# Mutating a minibinder against EEF1A lysine methyltransferase 1

The starting design is a 79-residue minibinder that rests its second and third helices against EEF1A lysine methyltransferase 1.

Target sequence: MFNVWRSCRHLDHPSVVFILACRIACVSAPSVYQKLKQLASQKENCSSAVLFEFDRRFSAYGDEFVFYDYSNPLCLPEEVLPQSFDIVIADPPYLSEECLSKVALTLKYLTKSKILLCTGAIMEELAGKLMGLKMCTYLPKHTHNLANEFRCYVNYESRLFS

Starting binder sequence: DDEEDDEEIEELIELLEEAGDPMFKNIIKAIKSGDKKKAKAHLEGTIRFAERNDWDADPNSPEGKKYRVAKLALKKLNQ

Here is the predicted structure of the unmutated complex.
């Protein structure tokens, strides 16, 4: 099974009581957020997650929802400190070079270091240039066709991506 | 003493407002509310972000000017 969100488990150790909680930003990635919340409900003392999303219907998640418009990439609420997330996981729905450039500013603004980006294979060079990302060998299961093949890109080492 | 600090705070707010960038909005809000700790946290993170994006490479660019404003604001806040 494709487990794009499982990259954040690299930060989770079996003895989670002694590990600092991983603070995760889910940017345009509501399915990742939903899966993380499902895992947290099983009393795993691991991550907390904030969803950054344009679709205001997700405001039902309350304080863990942040309205996000990529066209204003650095316009974020007061409570969102720069460089305050341990990892950012992004799955933007449209990807032009302009969109990726703006999303990259947001991702680099939010994260202390780690980025996981799920985007088209054609964005490999730009993802590397903007964010220092490398394509991993793990392929998302729900890739539909060759013209729109999606890949995962990371800037950190993981047993799943090395 | 305390009155001089208030005058310097007003000058800091004007400096940030003149820059006119959305990334300073939350810093200004924190300063106006008296929360220097939050303002400092935002500035430090903003400076790290700017340096990681080479905003300091061209001091005459719009990015370079904003970087210098952020650096000056942090310096004033630490005084």
């Amino acid at each position: 099974m494709f487990n794009v969100w499982r990259s954040c488990r690299h930060l989770d150790h079996p003895s989670v009581v002694f590990i600092l909680a991983c603070r995760i930003a889910c940017v345009s990635a509501p399915s990742v957020y939903q899966k993380l919340k499902q895992l947290a409900s099983q009393k795993e003392n691991c991550s907390s997650a904030v969803l950054f999303e344009f679709d205001r219907r997700f405001s039902a998640y309350g304080d863990e929802f942040v309205f996000y418009d990529y066209s204003n990439p650095l316009c974020l609420p007061e409570e969102v400190l720069p460089q305050s997330f341990d990892i950012v996981i992004a799955d933007p729905p449209y990807l032009s070079e302009e969109c990726l450039s703006k999303v990259a500013l947001t991702l680099k603004y939010l994260t202390k270091s780690k980025i996981l980006l799920c985007t088209g294979a054609i964005m490999e060079e730009l993802a590397g240039k903007l964010m220092g990302l490398k394509m991993c060998t793990y392929l998302p299961k729900h890739t539909h066709n060759l013209a729109n093949e999606f890949r995962c890109y990371v800037n950190y080492e993981s047993r799943l991506f090395s | 003493d305390d009155e001089e600090d208030d005058e310097e705070i007003e000058e800091l707010i004007e400096l940030l407002e003149e820059a006119g960038d959305p990334m300073f909005k939350n810093i200004i809000k924190a300063i106006k509310s008296g929360d220097k700790k939050k303002a400092k946290a935002h500035l430090e993170g903003t400076i790290r972000f700017a340096e990681r994006n080479d905003w300091d490479a061209d001091p005459n660019s719009p990015e370079g000017k904003k970087y210098r404003v952020a650096k000056l604001a942090l310096k004033k806040l630490n005084q």

The site combines a target loop region, L74 to Q83, with a target helix carrying L105, K108 and Y109. From binder helix 2, N26 and K29 lie against target E78. Helix 3 supplies the rest: K38, A41 and H42 follow the target loop from E78 to P82, R48 and R52 meet target Q83, and F49 and N53 reach the target helix.

All structures and mutational effects described here come from computation, not experiment. Mutations are always in the binder, and each variant is made from, and compared with, the best design so far.

## 1. N26D/H42R

Both original residues hydrogen-bond to the target's main chain, N26 at L76 and H42 at E78. N26 also leans on target E78, and H42 on target L81 and P82.

The pair is computed to be unfavorable, and the starting design stays. The variant has no reliable placement on the target, so its contacts cannot be read. An aspartate may be repelled by target E78, and it lacks the amide with which asparagine donates hydrogen bonds. Arginine may simply be too long for the histidine's place.

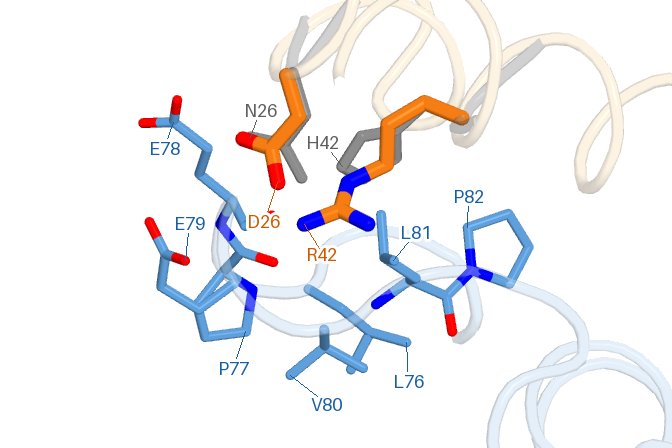
N26D/H42R laid onto the earlier design's pose near target L76, E78, L81 and P82, with old side chains gray, new ones orange and target residues blue. The close-ups each come from a single predicted structure, whose polar contacts are dashed; only those that persist from model to model count as bonds in the text.

## 2. H42R/G45A

Arginine again replaces the histidine that bonds to the backbone of target E78. With it comes a methyl group at G45, which only grazes target P82 and Q83.

This too is computed to be unfavorable and is dropped, with no trustworthy model of the complex. H42R is common to both variants and is a natural suspect, although alanine could also crowd a spot where glycine lets the helix approach the loop.

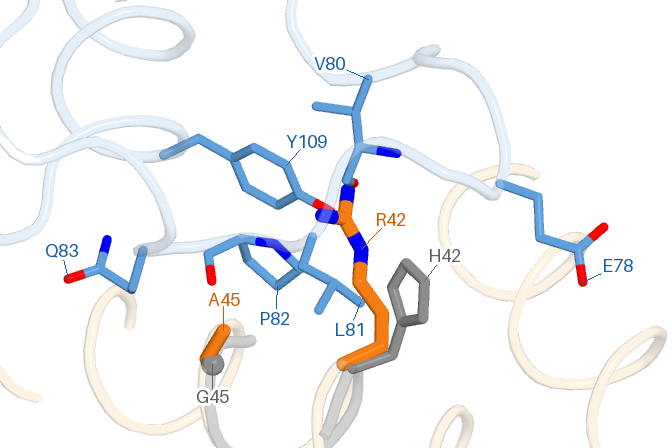
H42R/G45A overlaid on the earlier design's pose, beside target E78, L81, P82 and Q83.

## 3. G45M/R52K

G45, at the edge of target P82 and Q83, now takes a long hydrophobic side chain. R52, which hydrogen-bonds to target Q83 and the backbone of target T111, becomes lysine.

The computed effect is unfavorable, so the starting design remains, and how the variant would sit is uncertain. Both substitutions at position 45 add bulk, which would fit a shortage of room there, but each comes with another mutation that could be responsible.

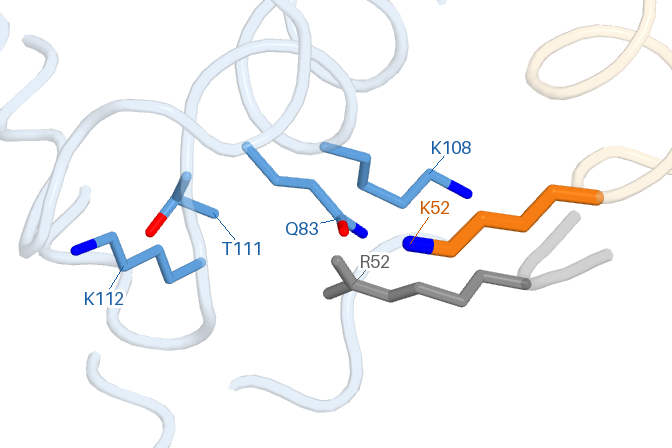
R52K among target Q83, K108, T111 and K112.

## 4. I27V/T46D

I27, in helix 2, makes no lasting contact with the target. T46, in helix 3, just brushes target P82.

Together the mutations are computed to be strongly favorable, and this becomes the best design so far. D46 forms a hydrogen bond to target Y109, while V27 stays out of the interface. A carboxylate is a good acceptor for a tyrosine hydroxyl, so a nearly idle position gains a specific partner. That is the likelier source of the gain, though the smaller valine could contribute through the binder's own packing.

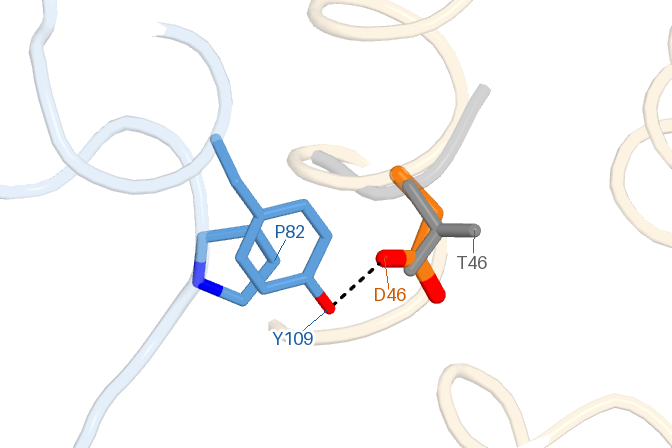
T46D with target P82 and Y109.

## 5. R48E/R52E

These mutations reverse the charge of two arginines. R48 lies against target Q83, and in the current design R52 hydrogen-bonds to that glutamine and to the backbone of target K112.

The reversal is computed to be strongly unfavorable and is not kept. No dependable pose emerges. Glutamate is shorter than arginine and cannot donate its hydrogen bonds, and new negative charges on a helix that already carries D46 may also strain the binder.

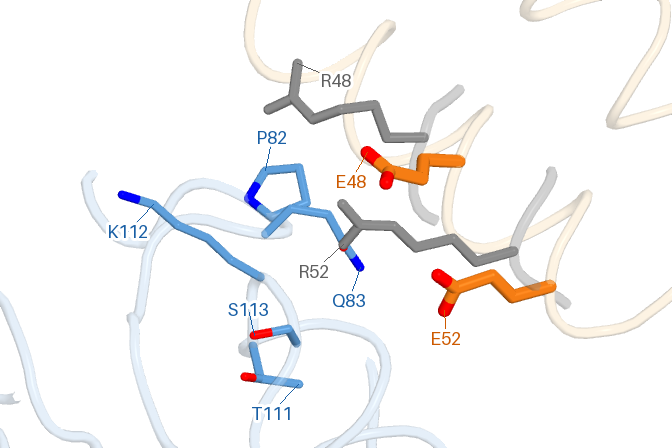
R48E/R52E near target P82, Q83, T111 and K112.

## 6. A41M/H42Y

A41 sits against target L81. Its neighbor H42 touches target L81 and P82 while bonding to the backbone of target E78. Both side chains grow.

In the computation this is highly unfavorable, and I27V/T46D remains the best design so far. The complex is too uncertain to inspect. Enlarging adjacent residues that face the same leucine plausibly pushes helix 3 off the loop, but this variant cannot say which matters more.

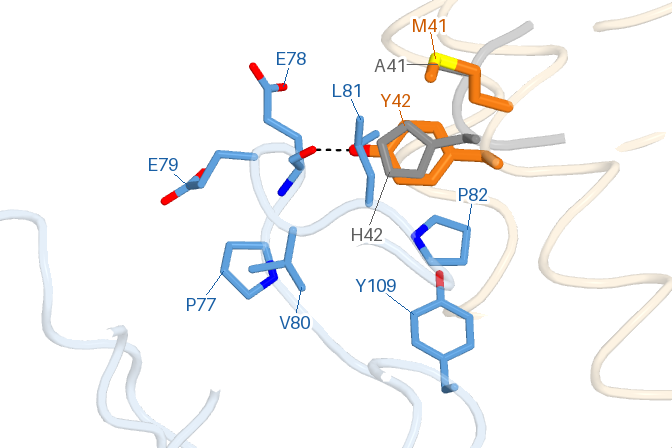
A41M/H42Y along target residues P77 to P82.

## 7. H42W/F49S

H42, on the target's E78 to P82 stretch, becomes tryptophan. F49, whose ring nestles among target Q83, L105, K108 and Y109, shrinks to serine.

The variant is computed to be very unfavorable and is discarded, again without a credible docked arrangement. Serine would leave most of the phenylalanine's packing surface uncovered, and the bulky indole may not fit against the loop. Either could account for the loss.

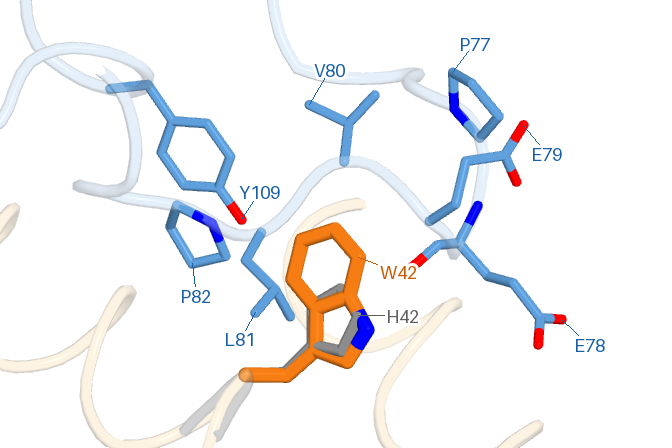
H42W superimposed on the earlier design's pose, with target E78, L81, P82 and Y109.

## 8. D46L/R52K

D46, the hydrogen-bond partner of target Y109, becomes a nonpolar residue of similar shape. R52, bonded to target Q83 and the backbone of target K112, becomes lysine.

The result is computed to be unfavorable, and neither mutation is carried forward. K52 keeps the arginine's hydrogen-bond partners. L46 rests on target P82 and Y109 but cannot bond to the hydroxyl. This suggests that hydrophobic contact at position 46 is a poor substitute for the polar interaction, though a cost from lysine is not excluded.

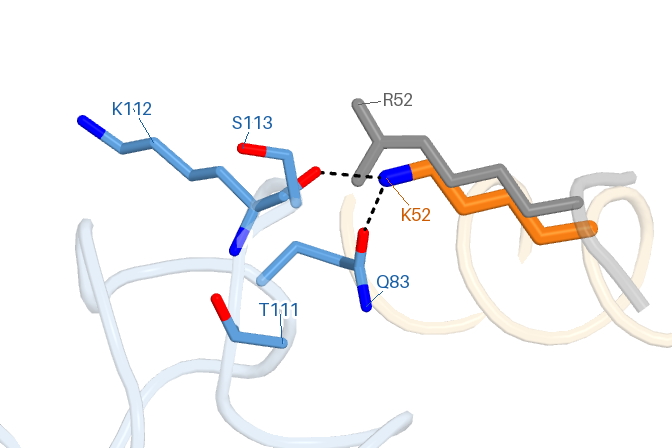
R52K beside target Q83, T111, K112 and S113.

## 9. F49M/N53Y

Both positions face target K108. F49 also contacts target Q83, L105 and Y109, while N53 lies along the lysine and hydrogen-bonds to it.

This combination is computed to be strongly unfavorable and is set aside. Its position on the target is unresolved. A flexible methionine may pack less well than a flat ring, and tyrosine is probably too long to reproduce the asparagine's interaction.

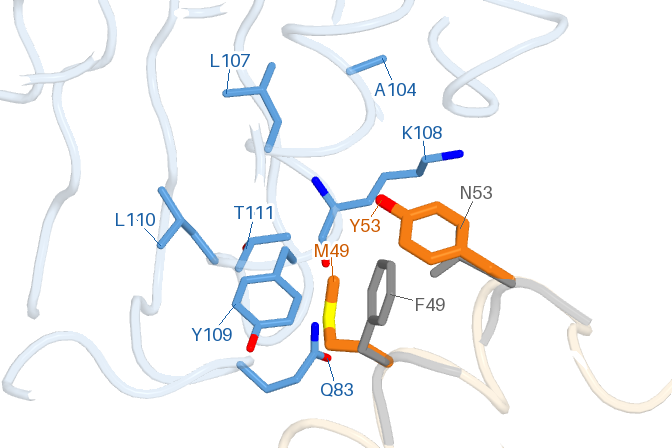
F49M/N53Y placed on the earlier design's pose, near target Q83, A104, K108 and Y109.

## 10. A41V/R52Y

A41, against target L81, gains a branched side chain. R52 trades the guanidinium that bonds to target Q83 and the K112 backbone for a phenol.

A large unfavorable effect is computed, so the best design so far is unchanged. With no reliable complex, the reasons are conjecture: valine is bulkier than alanine and less suited to a helix, and a rigid tyrosine may not fit where arginine can bend.

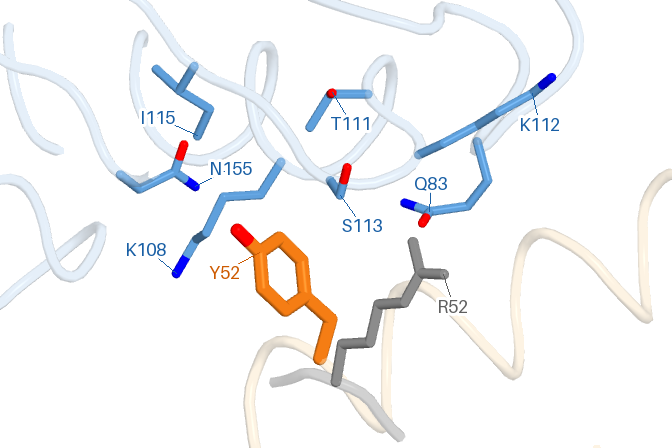
R52Y surrounded by target Q83, K108, K112, I115 and N155.

## 11. K38A/F49R

K38 forms a salt bridge with target E78, and F49 occupies the patch made by target Q83, L105, K108 and Y109.

Replacing both is computed to be highly unfavorable, and the variant, which finds no convincing pose, is dropped. Alanine cannot make the salt bridge, and arginine would put a positive charge on a largely nonpolar patch beside target K108. Each of the three variants lacking F49 fares badly, although always with a second mutation.

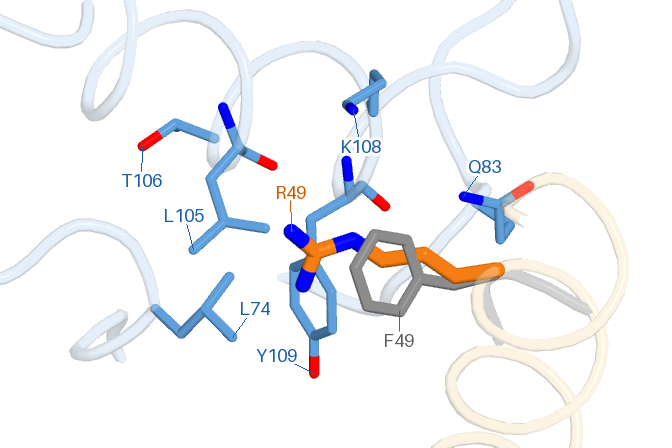
F49R laid onto the earlier design's pose, among target L74, Q83, L105, K108 and Y109.

## 12. D21H/R52N

D21 lies in a binder loop and has no persistent target contact. R52 spans target Q83 and the backbone of target K112.

The pair is computed to be favorable and joins I27V/T46D in the best design so far. N52 retains the hydrogen bond to target Q83 but not the one to K112, and H21 lightly touches target L74. The backbone bond therefore appears dispensable. The contacts do not explain the gain; a short amide may be cheaper to hold in place than arginine, or removing the charge at position 21 may help.

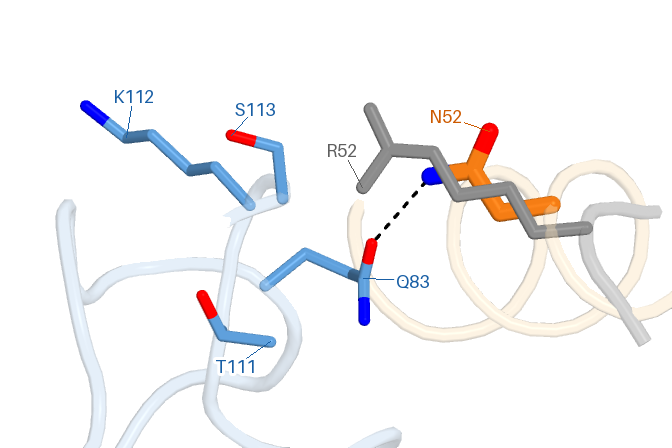
R52N with target Q83, T111, K112 and S113.

## 13. H21E/H42Y

H21, which skims target L74, becomes glutamate. H42, bonded to the backbone of target E78 and in contact with target E78, L81 and P82, becomes tyrosine.

The change is computed to be essentially neutral and is not adopted. Y42 preserves the backbone bond and the contacts with target E78 and L81, though not P82. E21 has no steady partner. Elsewhere, binder M23 settles against target L74, and binder D46 against target Y109. Tyrosine evidently can fit at position 42, which points toward A41M as the trouble in variant 6, although the backgrounds differ.

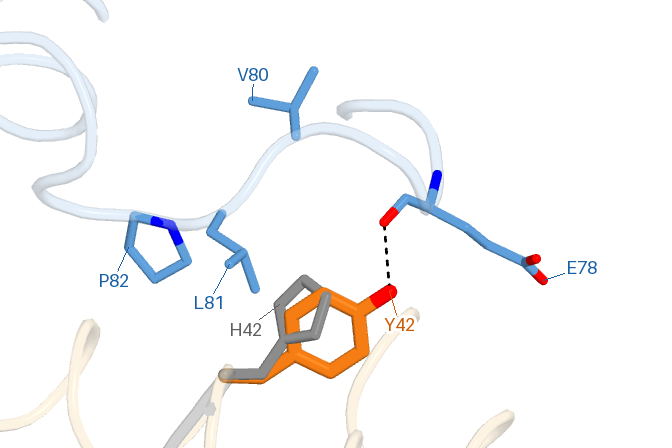
H42Y next to target E78, V80, L81 and P82.

## 14. H21N/K29N

H21 has only its glancing contact with target L74, whereas K29 lies against target E78 and forms a salt bridge with it.

The two asparagines are computed to be favorable, and both are carried forward. Neither keeps a steady hold on the target. Binder M23 shifts from target Y109 to L74, binder D46 adds packing against target Y109, and binder F49 loses touch with target L105. The K29 salt bridge seems expendable, perhaps because binder K38 also pairs with E78. A small resettling of the interface may underlie the gain, but it cannot be assigned to either mutation.

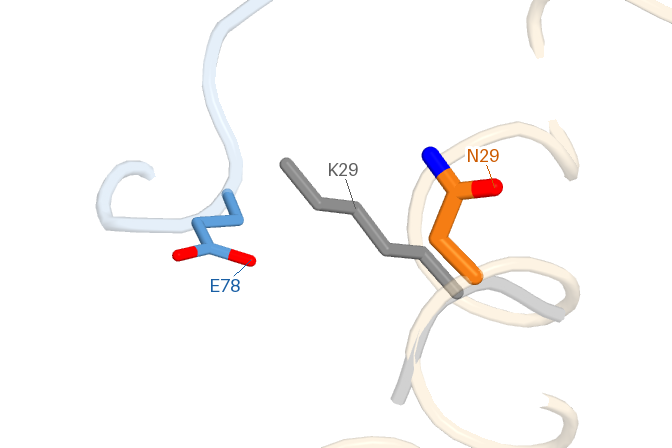
K29N beside target E78.

## 15. M23L/R48Q

M23, in helix 2, rests on target L74, and R48 runs along target Q83.

This variant is computed to be strongly unfavorable and is not retained. Q48 still contacts target Q83, but L23 meets target Y109 instead of L74, and binder D46 loses its packing on that tyrosine. The branched leucine may disturb the arrangement around D46. Loss of the arginine's charge or length could matter as well.

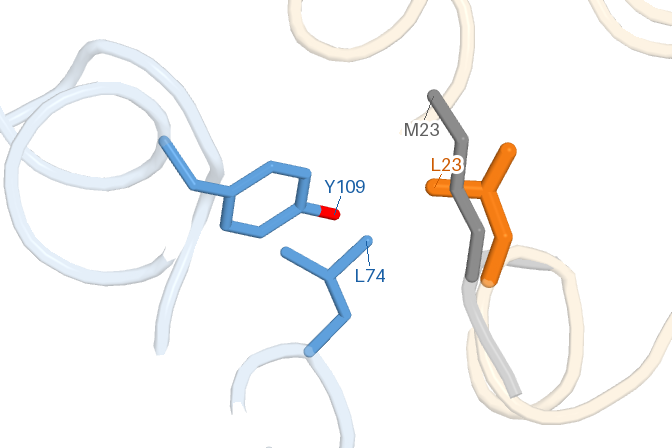
M23L with target L74 and Y109.

## 16. D46T/R48K

D46, which both hydrogen-bonds to and lies against target Y109, reverts to threonine. R48, on target Q83, becomes lysine.

The computed outcome is very unfavorable, and the best design so far stands. K48 maintains contact with target Q83, but T46 gives up target Y109 and merely grazes P82. Binder M23 picks up target P82 and Y109, while binder N53 loses its packing on target K108. Read alongside variants 4 and 8, this most likely reflects the missing aspartate, although variants 5 and 15 leave open a separate need for R48.

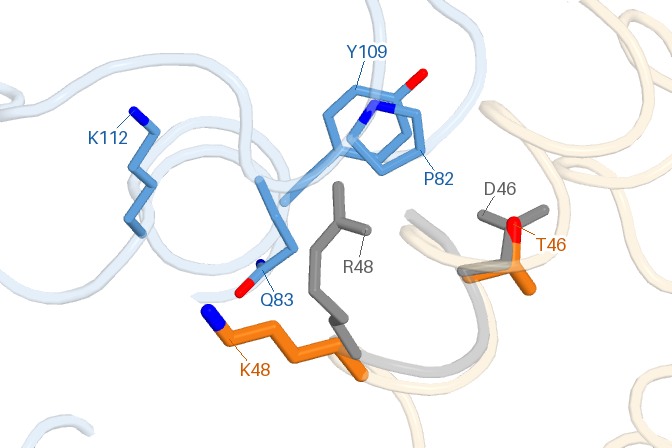
D46T/R48K near target P82, Q83, Y109 and K112.

## The resulting design

The overall best is variant 14, which carries D21N/I27V/K29N/T46D/R52N. It is computed to be much more favorable than the starting design, and its interface is predicted with confidence.

Final binder sequence: DDEEDDEEIEELIELLEEAGNPMFKNVINAIKSGDKKKAKAHLEGDIRFAENNDWDADPNSPEGKKYRVAKLALKKLNQ

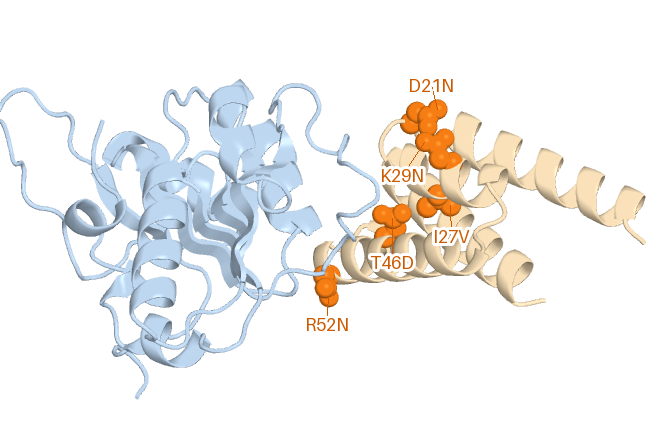
The whole final complex, with the target pale blue, the binder pale orange and side chains that differ from the start as orange spheres.

## What this target wants

Because the mutations come in pairs, preferences at single positions are inferences. The predictions most consistently favor aspartate at binder position 46, accepting a hydrogen bond from target Y109, and phenylalanine at 49, against target Q83, K108 and Y109. Along the target loop they favor lysine at 38 for E78, a small alanine at 41 for L81, and histidine at 42 for the E78 backbone, with tyrosine apparently tolerated. Target Q83 is well served by arginine at 48 and a short amide at 52. On the flanks, the favored design keeps methionine at 23 on target L74, asparagine at 26 on the backbone of target L76 and P77, and asparagine at 53 on target K108. Positions 21 and 29 can be neutral and need not touch the target.

The predictions argue against added bulk at binder positions 41 and 45, arginine or tryptophan at 42, acids at 26, 48 and 52, tyrosine at 52 or 53, leucine at 23, and giving up D46, R48 or F49.